Client: The target is a bacterial anti-sigma factor antagonist from Actinomycetes: MPEPATLASVRVEEPEDGVVVLHVSGELDTTSADELARPLKAHLGGGARSVVVDLGGVRFLGSAGLESLVMGRKLAEEQGVELALVASSRSALRPLQATGLDSVFTIKPTVEEALARG

My starting antibody Fv is: VH: EVQLVQSGAEVKKPGASVKVSCKASGYTFTSHPMHWVRQAPGQGLEWIGGITLIIGKAKYRQKFQGRVTMTADTSTSTVYMELSSLRSEDTAVYYCARARLFEDDGFTRGGLDVWGQGTLVTVSS VL: DVQVTQSPSSLSASVGDRVTITCRSSQSIEDIFGDKFLSWYLHKPGKAPQLLIYEASNRASGVPDRFSGSGSGTDFTLTISSLQPEDFATYYCMQDLSTPWTFGQGTKVEIK

A model of the two together, with the target as the first chain:
Amino acid sequence: MPEPATLASVRVEEPEDGVVVLHVSGELDTTSADELARPLKAHLGGGARSVVVDLGGVRFLGSAGLESLVMGRKLAEEQGVELALVASSRSALRPLQATGLDSVFTIKPTVEEALARG
Amino acid sequence: EVQLVQSGAEVKKPGASVKVSCKASGYTFTSHPMHWVRQAPGQGLEWIGGITLIIGKAKYRQKFQGRVTMTADTSTSTVYMELSSLRSEDTAVYYCARARLFEDDGFTRGGLDVWGQGTLVTVSS
Amino acid sequence: DVQVTQSPSSLSASVGDRVTITCRSSQSIEDIFGDKFLSWYLHKPGKAPQLLIYEASNRASGVPDRFSGSGSGTDFTLTISSLQPEDFATYYCMQDLSTPWTFGQGTKVEIK
Repeated sequence: MPEPATLASVRVEEPEDGVVVLHVSGELDTTSADELARPLKAHLGGGARSVVVDLGGVRFLGSAGLESLVMGRKLAEEQGVELALVASSRSALRPLQATGLDSVFTIKPTVEEALARG
Repeated sequence: EVQLVQSGAEVKKPGASVKVSCKASGYTFTSHPMHWVRQAPGQGLEWIGGITLIIGKAKYRQKFQGRVTMTADTSTSTVYMELSSLRSEDTAVYYCARARLFEDDGFTRGGLDVWGQGTLVTVSS
Repeated sequence: DVQVTQSPSSLSASVGDRVTITCRSSQSIEDIFGDKFLSWYLHKPGKAPQLLIYEASNRASGVPDRFSGSGSGTDFTLTISSLQPEDFATYYCMQDLSTPWTFGQGTKVEIK
């Protein structure tokens, strides 16, 4: 019971200059949401032109994780950075839909589609 | 205990506006969208619209678009619904109701699980 | 818009009776994961509506076992296995797959 679990991790990929993909894995709750919030703030404020948050590895997306995404959206708007989410699993889409956040984010089913110019 | 407490009954003339408040307690206010549903005398339940409290964005049934505004004050955990250009057919009991959210198992919204006590709005000359 | 139609509009029953109410949507209200966006409510005059069933078949917290829901696609059913005095009320179904959210017209359950 007392052992902490590593609930979430983020792998950063830079497929081209100015484009950052944050691959999120695990569970985003009050204890782990900073694992997303920190790199999200860093890359949105660090001169990227486009940031993609890949939720494909997320098994649980709680309110703390959703708040991190909302913070990211606000920062992206302020910095003029494109922000997109990759989500296709029930674990990622349902919390977004339940809170109405699916109407305010660009959401793509795959990283490839999120990186496509449109 | 989760509660939604609404403001009291209102009597209005046609053309006026009404603003109904809905104070939430007992849960994390921003985690659950809030919806408004009304029931006119002798009629069924009618969804008016809802507001996502994380970002404060509202969506309305089209027949109310342009006449209804839903807002929230997170510092007081209160949602407001304002309906303008009132008509006699707007006479109804107005309910706020919280959308269900299953954060623990990633489950979708499952209807409206907690309701306010209702606010009667009467529109008459 | 998704329309939702209940039947019957009203019924008379005695305590102990089994009651069945149906709800039909104009199109499927299941999503790609098979989740069913249909809920049932109990409403008594002078009181707020009460959620009974969510996602077609899940009983809300504190709702007695005599209430059950079933169905898929466009056809859904609320069953009260043994009607109690407190169950005389108007019952509504609602779809929440897409906005605008829509209620059925209601089913009034009256004492015989």

Where is the site?

Consultant: It is mostly helical, combining hydrophobic target residues such as L66, V70, L101 and V104 with the basic R90 and R94. Numbering is sequential along each chain, with no antibody scheme. All structures and effects on binding here are computed, reflecting how a structure prediction model judges the interface rather than any measurement.

Client: Light D35 forms salt bridges with target R90 and R94, and light F37 rests against R94. Are D to R at light position 35 and F to R at 37 tolerated without loss of affinity?

Consultant: No, predicted affinity drops. The mutant has no reliable pose, probably because positive charges now face the target's arginines.

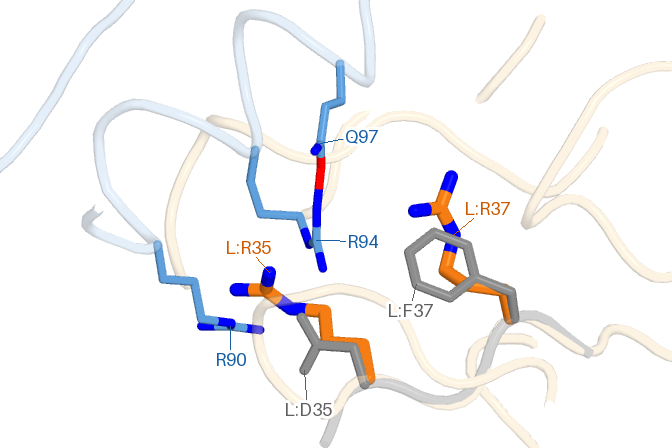
Light D to R at 35 and F to R at 37, overlaid on the earlier pose, with old side chains gray, new ones orange and target R90, R94 and Q97 blue. These views use one predicted model apiece and draw its polar contacts as dashes; the text follows the consensus of the predictions, so the two can differ.

Client: Light F33 touches target S89, R90 and L93. Good or bad for binding: F to Y at position 33?

Consultant: Bad, by prediction. The placement becomes uncertain; perhaps the added hydroxyl is hard to accommodate there.

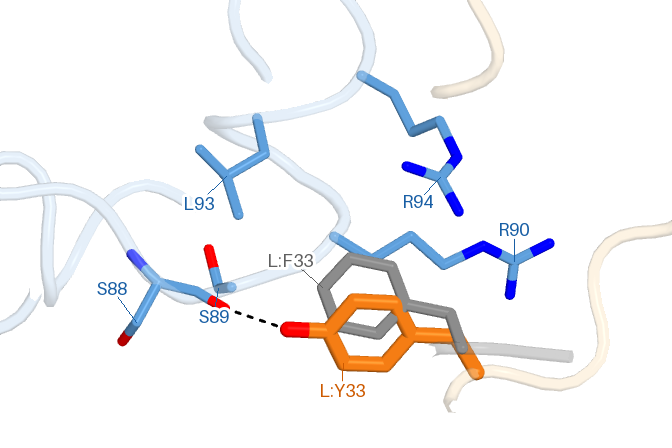
Light F to Y at 33, near target S89, R90 and L93.

Client: With only F to R at light position 37, replacing the ring against target R94, would the complex be more or less stable?

Consultant: About equally stable in the model, so the current lead stays. The arginine sits near R94 despite their like charges, and heavy I55 loses target V70. This suggests light position 35 is the main trouble in the double mutant.

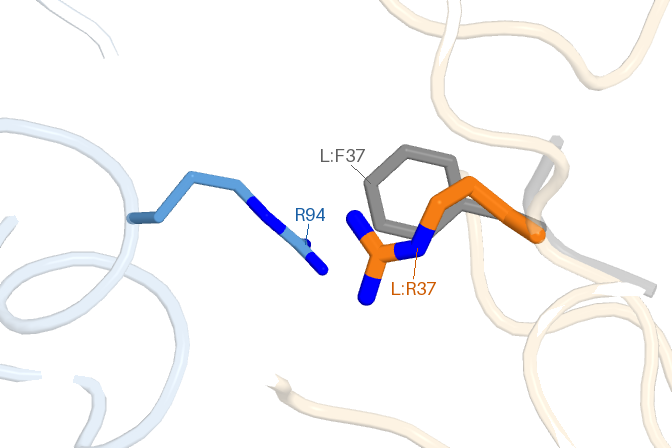
Light F to R at 37, beside target R94.

Client: Light D31 forms a salt bridge with target R94. Would D to Q at position 31 be worth keeping?

Consultant: No, predicted binding declines. No dependable pose emerges, plausibly because neutral glutamine cannot replace the charge pairing.

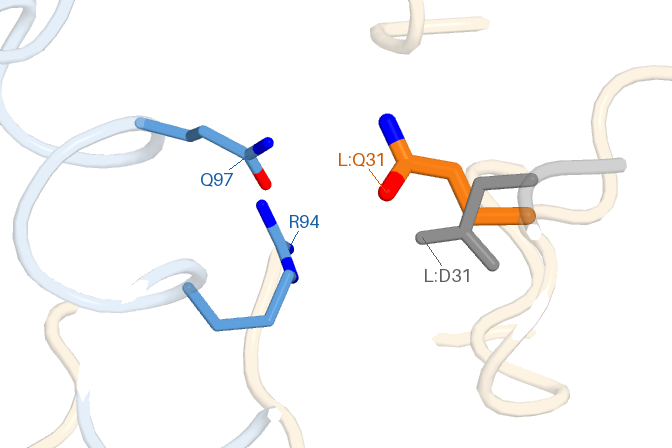
Light D to Q at 31, near target R94 and Q97.

Client: Heavy I54 contacts target V70 and L101. Might I to L at position 54 bind more poorly?

Consultant: No, it is expected to bind better, and becomes the current lead. Leucine meets target T99 and L101, while heavy K57 loses target V104. Branching farther from the backbone may suit this hydrophobic patch.

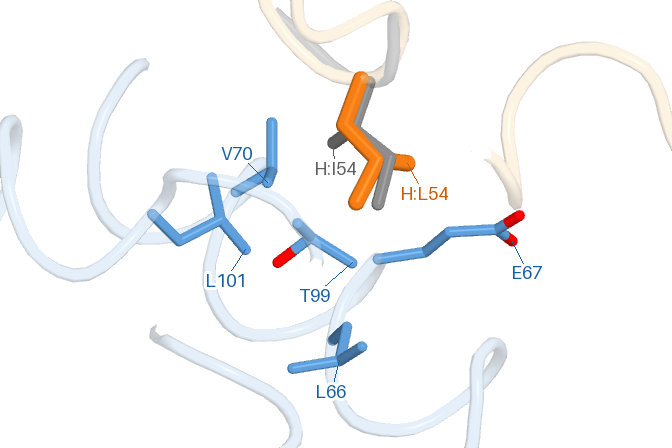
Heavy I to L at 54, with target V70, T99 and L101.

Client: Heavy L54 now lies against target T99 and L101, and heavy K59 grazes target S103. Are L to K at position 54 and K to R at 59 tolerated?

Consultant: No, predicted affinity falls sharply, leaving no trustworthy pose. Burying lysine's charge is the likely cost, though neither mutation is isolated.

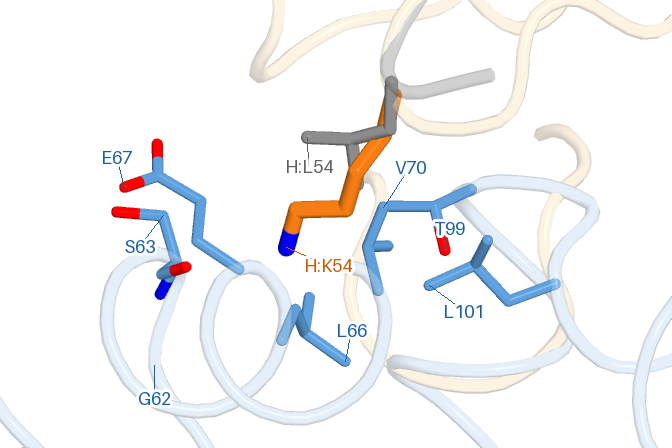
Heavy L to K at 54, overlaid on the earlier pose near target V70, T99 and L101.

Client: Heavy A99 has no consistent target contact, and heavy L101 only brushes target A98 and T99. Good or bad: A to E at heavy position 99 with L to I at 101?

Consultant: Good, with a large predicted gain, and both join the current lead. Heavy I101 settles against target A98, while heavy E99 makes no lasting contact. Heavy T52 gains a hydrogen bond to target T99's backbone, heavy G106's backbone bonds to target R90, and heavy F107 meets target R94, though heavy P33 loses target T99. The pair may reshape CDR-H3, but the credit cannot be divided.

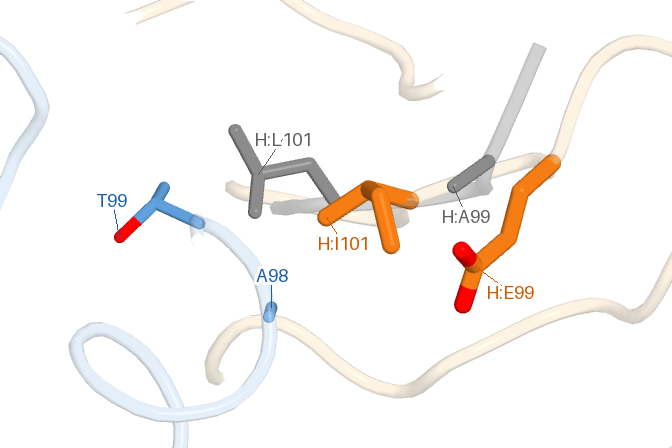
Heavy A to E at 99 and L to I at 101, with target A98 and T99.

Client: Besides that hydrogen bond, heavy T52 touches target T99 and G100; heavy I101 touches target A98. Would T to Y at heavy position 52 and I to W at 101 make the complex more or less stable?

Consultant: Less stable, as modelled. Tyrosine keeps the packing but loses the hydrogen bond, and tryptophan shifts to target L66 and T99. Either ring may be too bulky.

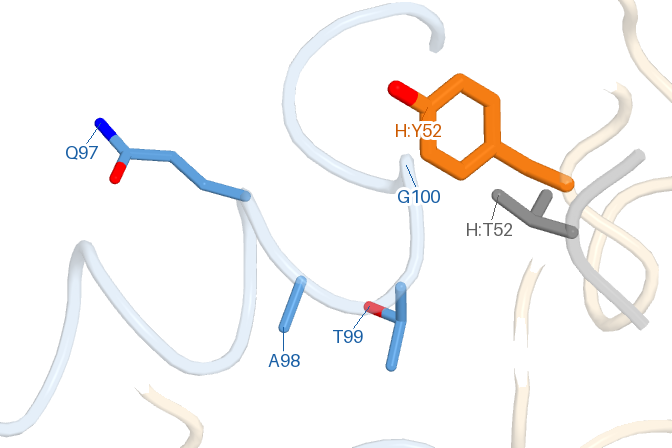
Heavy T to Y at 52, beside target T99 and G100.

Client: Heavy E103 hydrogen-bonds to target S63, and heavy D105 skims target R90. Would E to W at position 103 and D to Y at 105 be worth keeping?

Consultant: No, computed binding declines. Tryptophan covers target G62, S63, L66 and T99, and tyrosine reaches target E27 and F60. However, heavy T52, I101 and F107 each lose packing, so the new contacts may displace better ones.

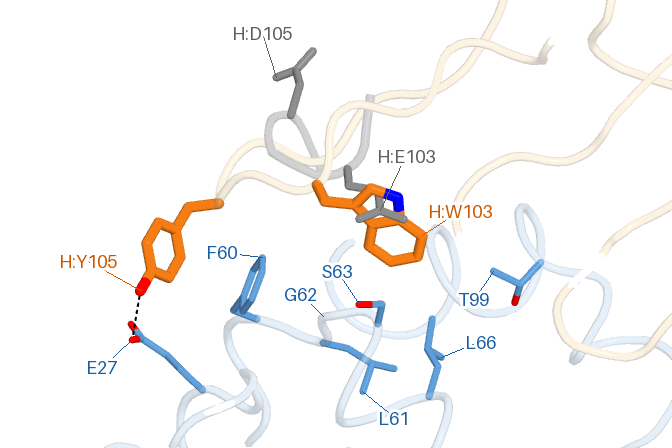
Heavy E to W at 103 and D to Y at 105, with target E27, F60, S63 and L66.

Client: Light F33 still lies on target S89, R90 and L93. Might F to N at position 33 bind more poorly?

Consultant: Yes, far poorer binding is expected, and the pose is unresolved. A small polar amide presumably cannot replace the ring's broad nonpolar surface.

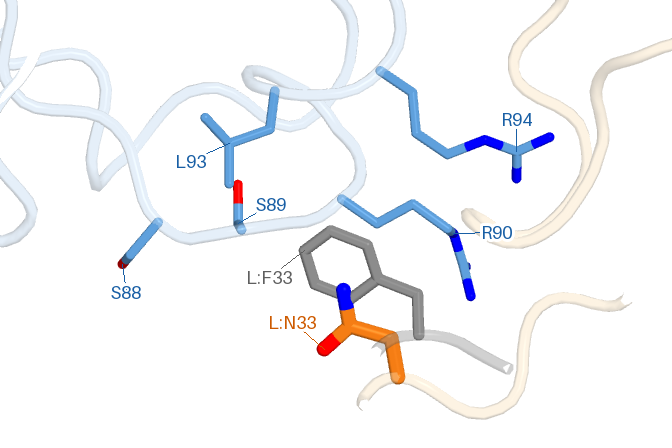
Light F to N at 33, near target S89, R90 and L93.

Client: In the current lead, heavy L54 touches target V70, T99 and L101, and heavy E103 bonds to target S63. Are L to I at position 54 and E to R at 103 tolerated?

Consultant: No, much predicted affinity is lost. Isoleucine trades target T99 for L66, arginine hardly reaches target F60, and heavy G106 and T108 lose their hydrogen bonds to target R90. Undoing the leucine probably contributes, and the charge reversal may unsettle CDR-H3.

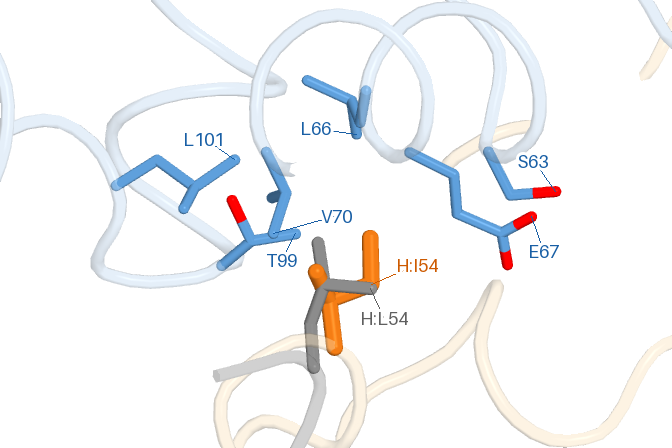
Heavy L to I at 54, with target L66, V70, T99 and L101.

Client: Heavy F107 nestles among target G62, L66, R94, P95 and A98. Good or bad: F to I at position 107?

Consultant: Very bad, by prediction. Isoleucine retains only R94 and P95, and heavy E103 and G106 lose their hydrogen bonds. The ring apparently fills a space that isoleucine cannot span.

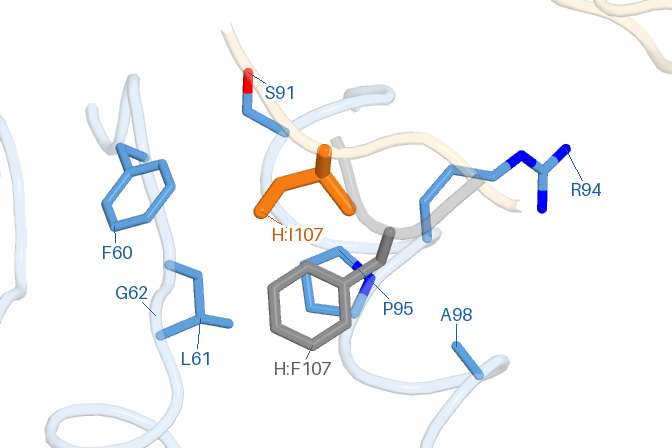
Heavy F to I at 107, with target G62, R94, P95 and A98.

Client: Beside that nestled ring, heavy T108 hydrogen-bonds to target R90. With F to Y at heavy position 107 and T to S at 108, is the complex more or less stable?

Consultant: Less stable in the model. Tyrosine bonds to target S63's backbone but loses G62 and A98, while serine gives up R90 and just grazes target R94. Either mutation could be responsible.

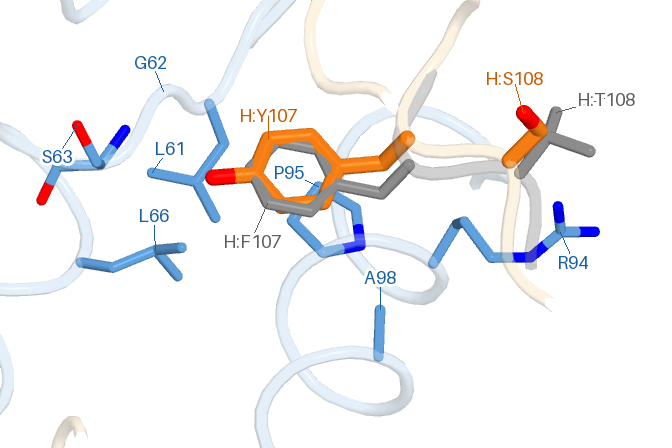
Heavy F to Y at 107 and T to S at 108, with target S63, L66, R94 and P95.

Client: Light D35 pairs with target R90 and R94. Would D to S at position 35 be worth keeping?

Consultant: No, predicted binding weakens. A hydrogen bond to R94 replaces the salt bridges, and heavy T52, G106 and T108 lose their hydrogen bonds. The acid may also hold R90 in place for CDR-H3.

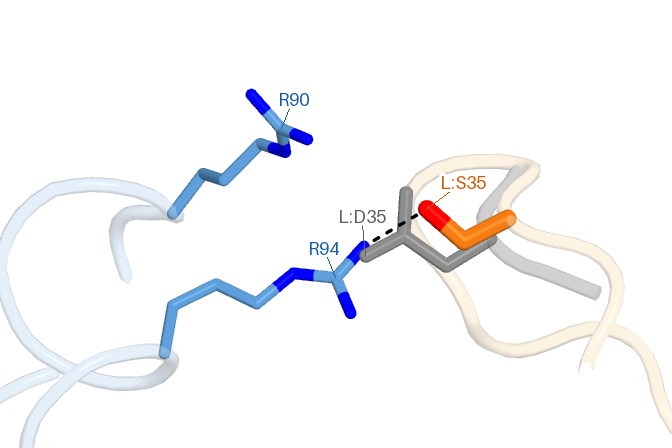
Light D to S at 35, beside target R90 and R94.

Client: Heavy I55 contacts target V70, L101 and V104, and light D35 has those salt bridges. Might I to Y at heavy position 55 with D to E at light position 35 bind more poorly?

Consultant: Yes, poorer binding is expected. Tyrosine adds target R73 and glutamate keeps the bridges, so the contacts offer no clear explanation. Lost packing on target R94, or heavy R109's approach to that like charge, may matter.

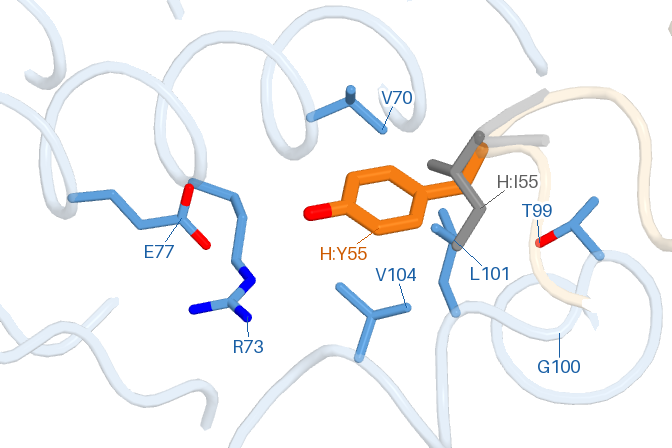
Heavy I to Y at 55, with target V70, R73, L101 and V104.

Client: Is F to W at light position 33, the ring against target S89, R90 and L93, tolerated?

Consultant: Yes, with predicted affinity about unchanged, so the current lead stays. Tryptophan keeps the same contacts. A largely nonpolar ring seems to be what counts, which points to tyrosine's hydroxyl rather than its size.

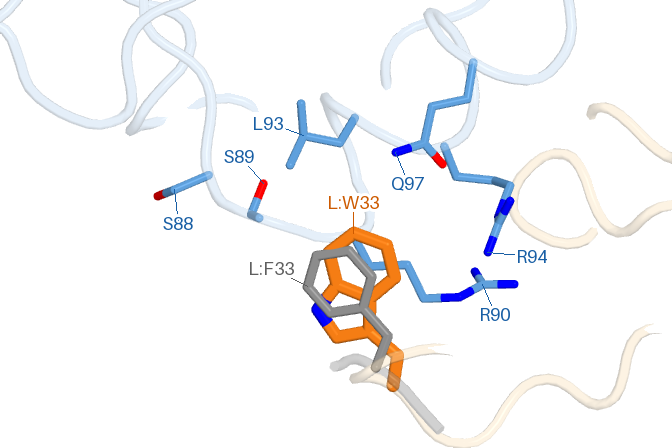
Light F to W at 33, near target S89, R90 and L93.

Client: Which design comes out best overall?

Consultant: The one with heavy I to L at position 54, A to E at 99 and L to I at 101, predicted to bind far better than the start: VH: EVQLVQSGAEVKKPGASVKVSCKASGYTFTSHPMHWVRQAPGQGLEWIGGITLLIGKAKYRQKFQGRVTMTADTSTSTVYMELSSLRSEDTAVYYCARERIFEDDGFTRGGLDVWGQGTLVTVSS VL: DVQVTQSPSSLSASVGDRVTITCRSSQSIEDIFGDKFLSWYLHKPGKAPQLLIYEASNRASGVPDRFSGSGSGTDFTLTISSLQPEDFATYYCMQDLSTPWTFGQGTKVEIK

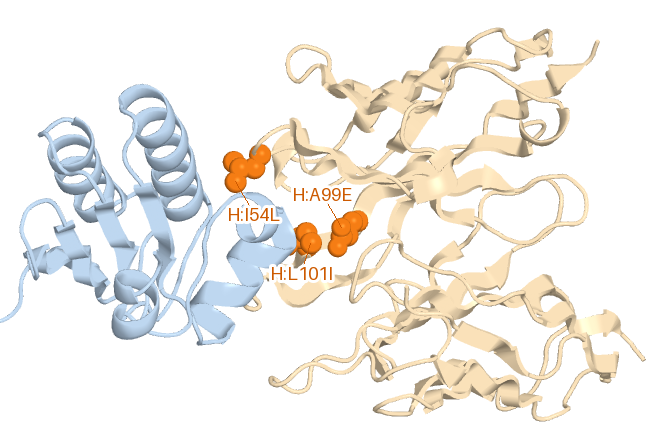
The final complex, with the target pale blue, the binder pale orange and the mutated side chains as orange spheres.

Client: What does this target want from a binder?

Consultant: The predictions favor aspartates at light 31 and 35 facing the target's arginines, and phenylalanine or tryptophan at light 33. In the heavy chain, they favor aliphatic L54 and I55 against target V70 and L101, phenylalanine at 107, and E99 with I101, supported by hydrogen bonds from T52, E103, G106 and T108. They argue against removing those light-chain acids, putting polar groups at light 33, or shrinking heavy 107. Judging only from paired mutations, also avoid positive charge at heavy 54 or 103, and extra aromatic bulk in the heavy loops, even where it adds contacts.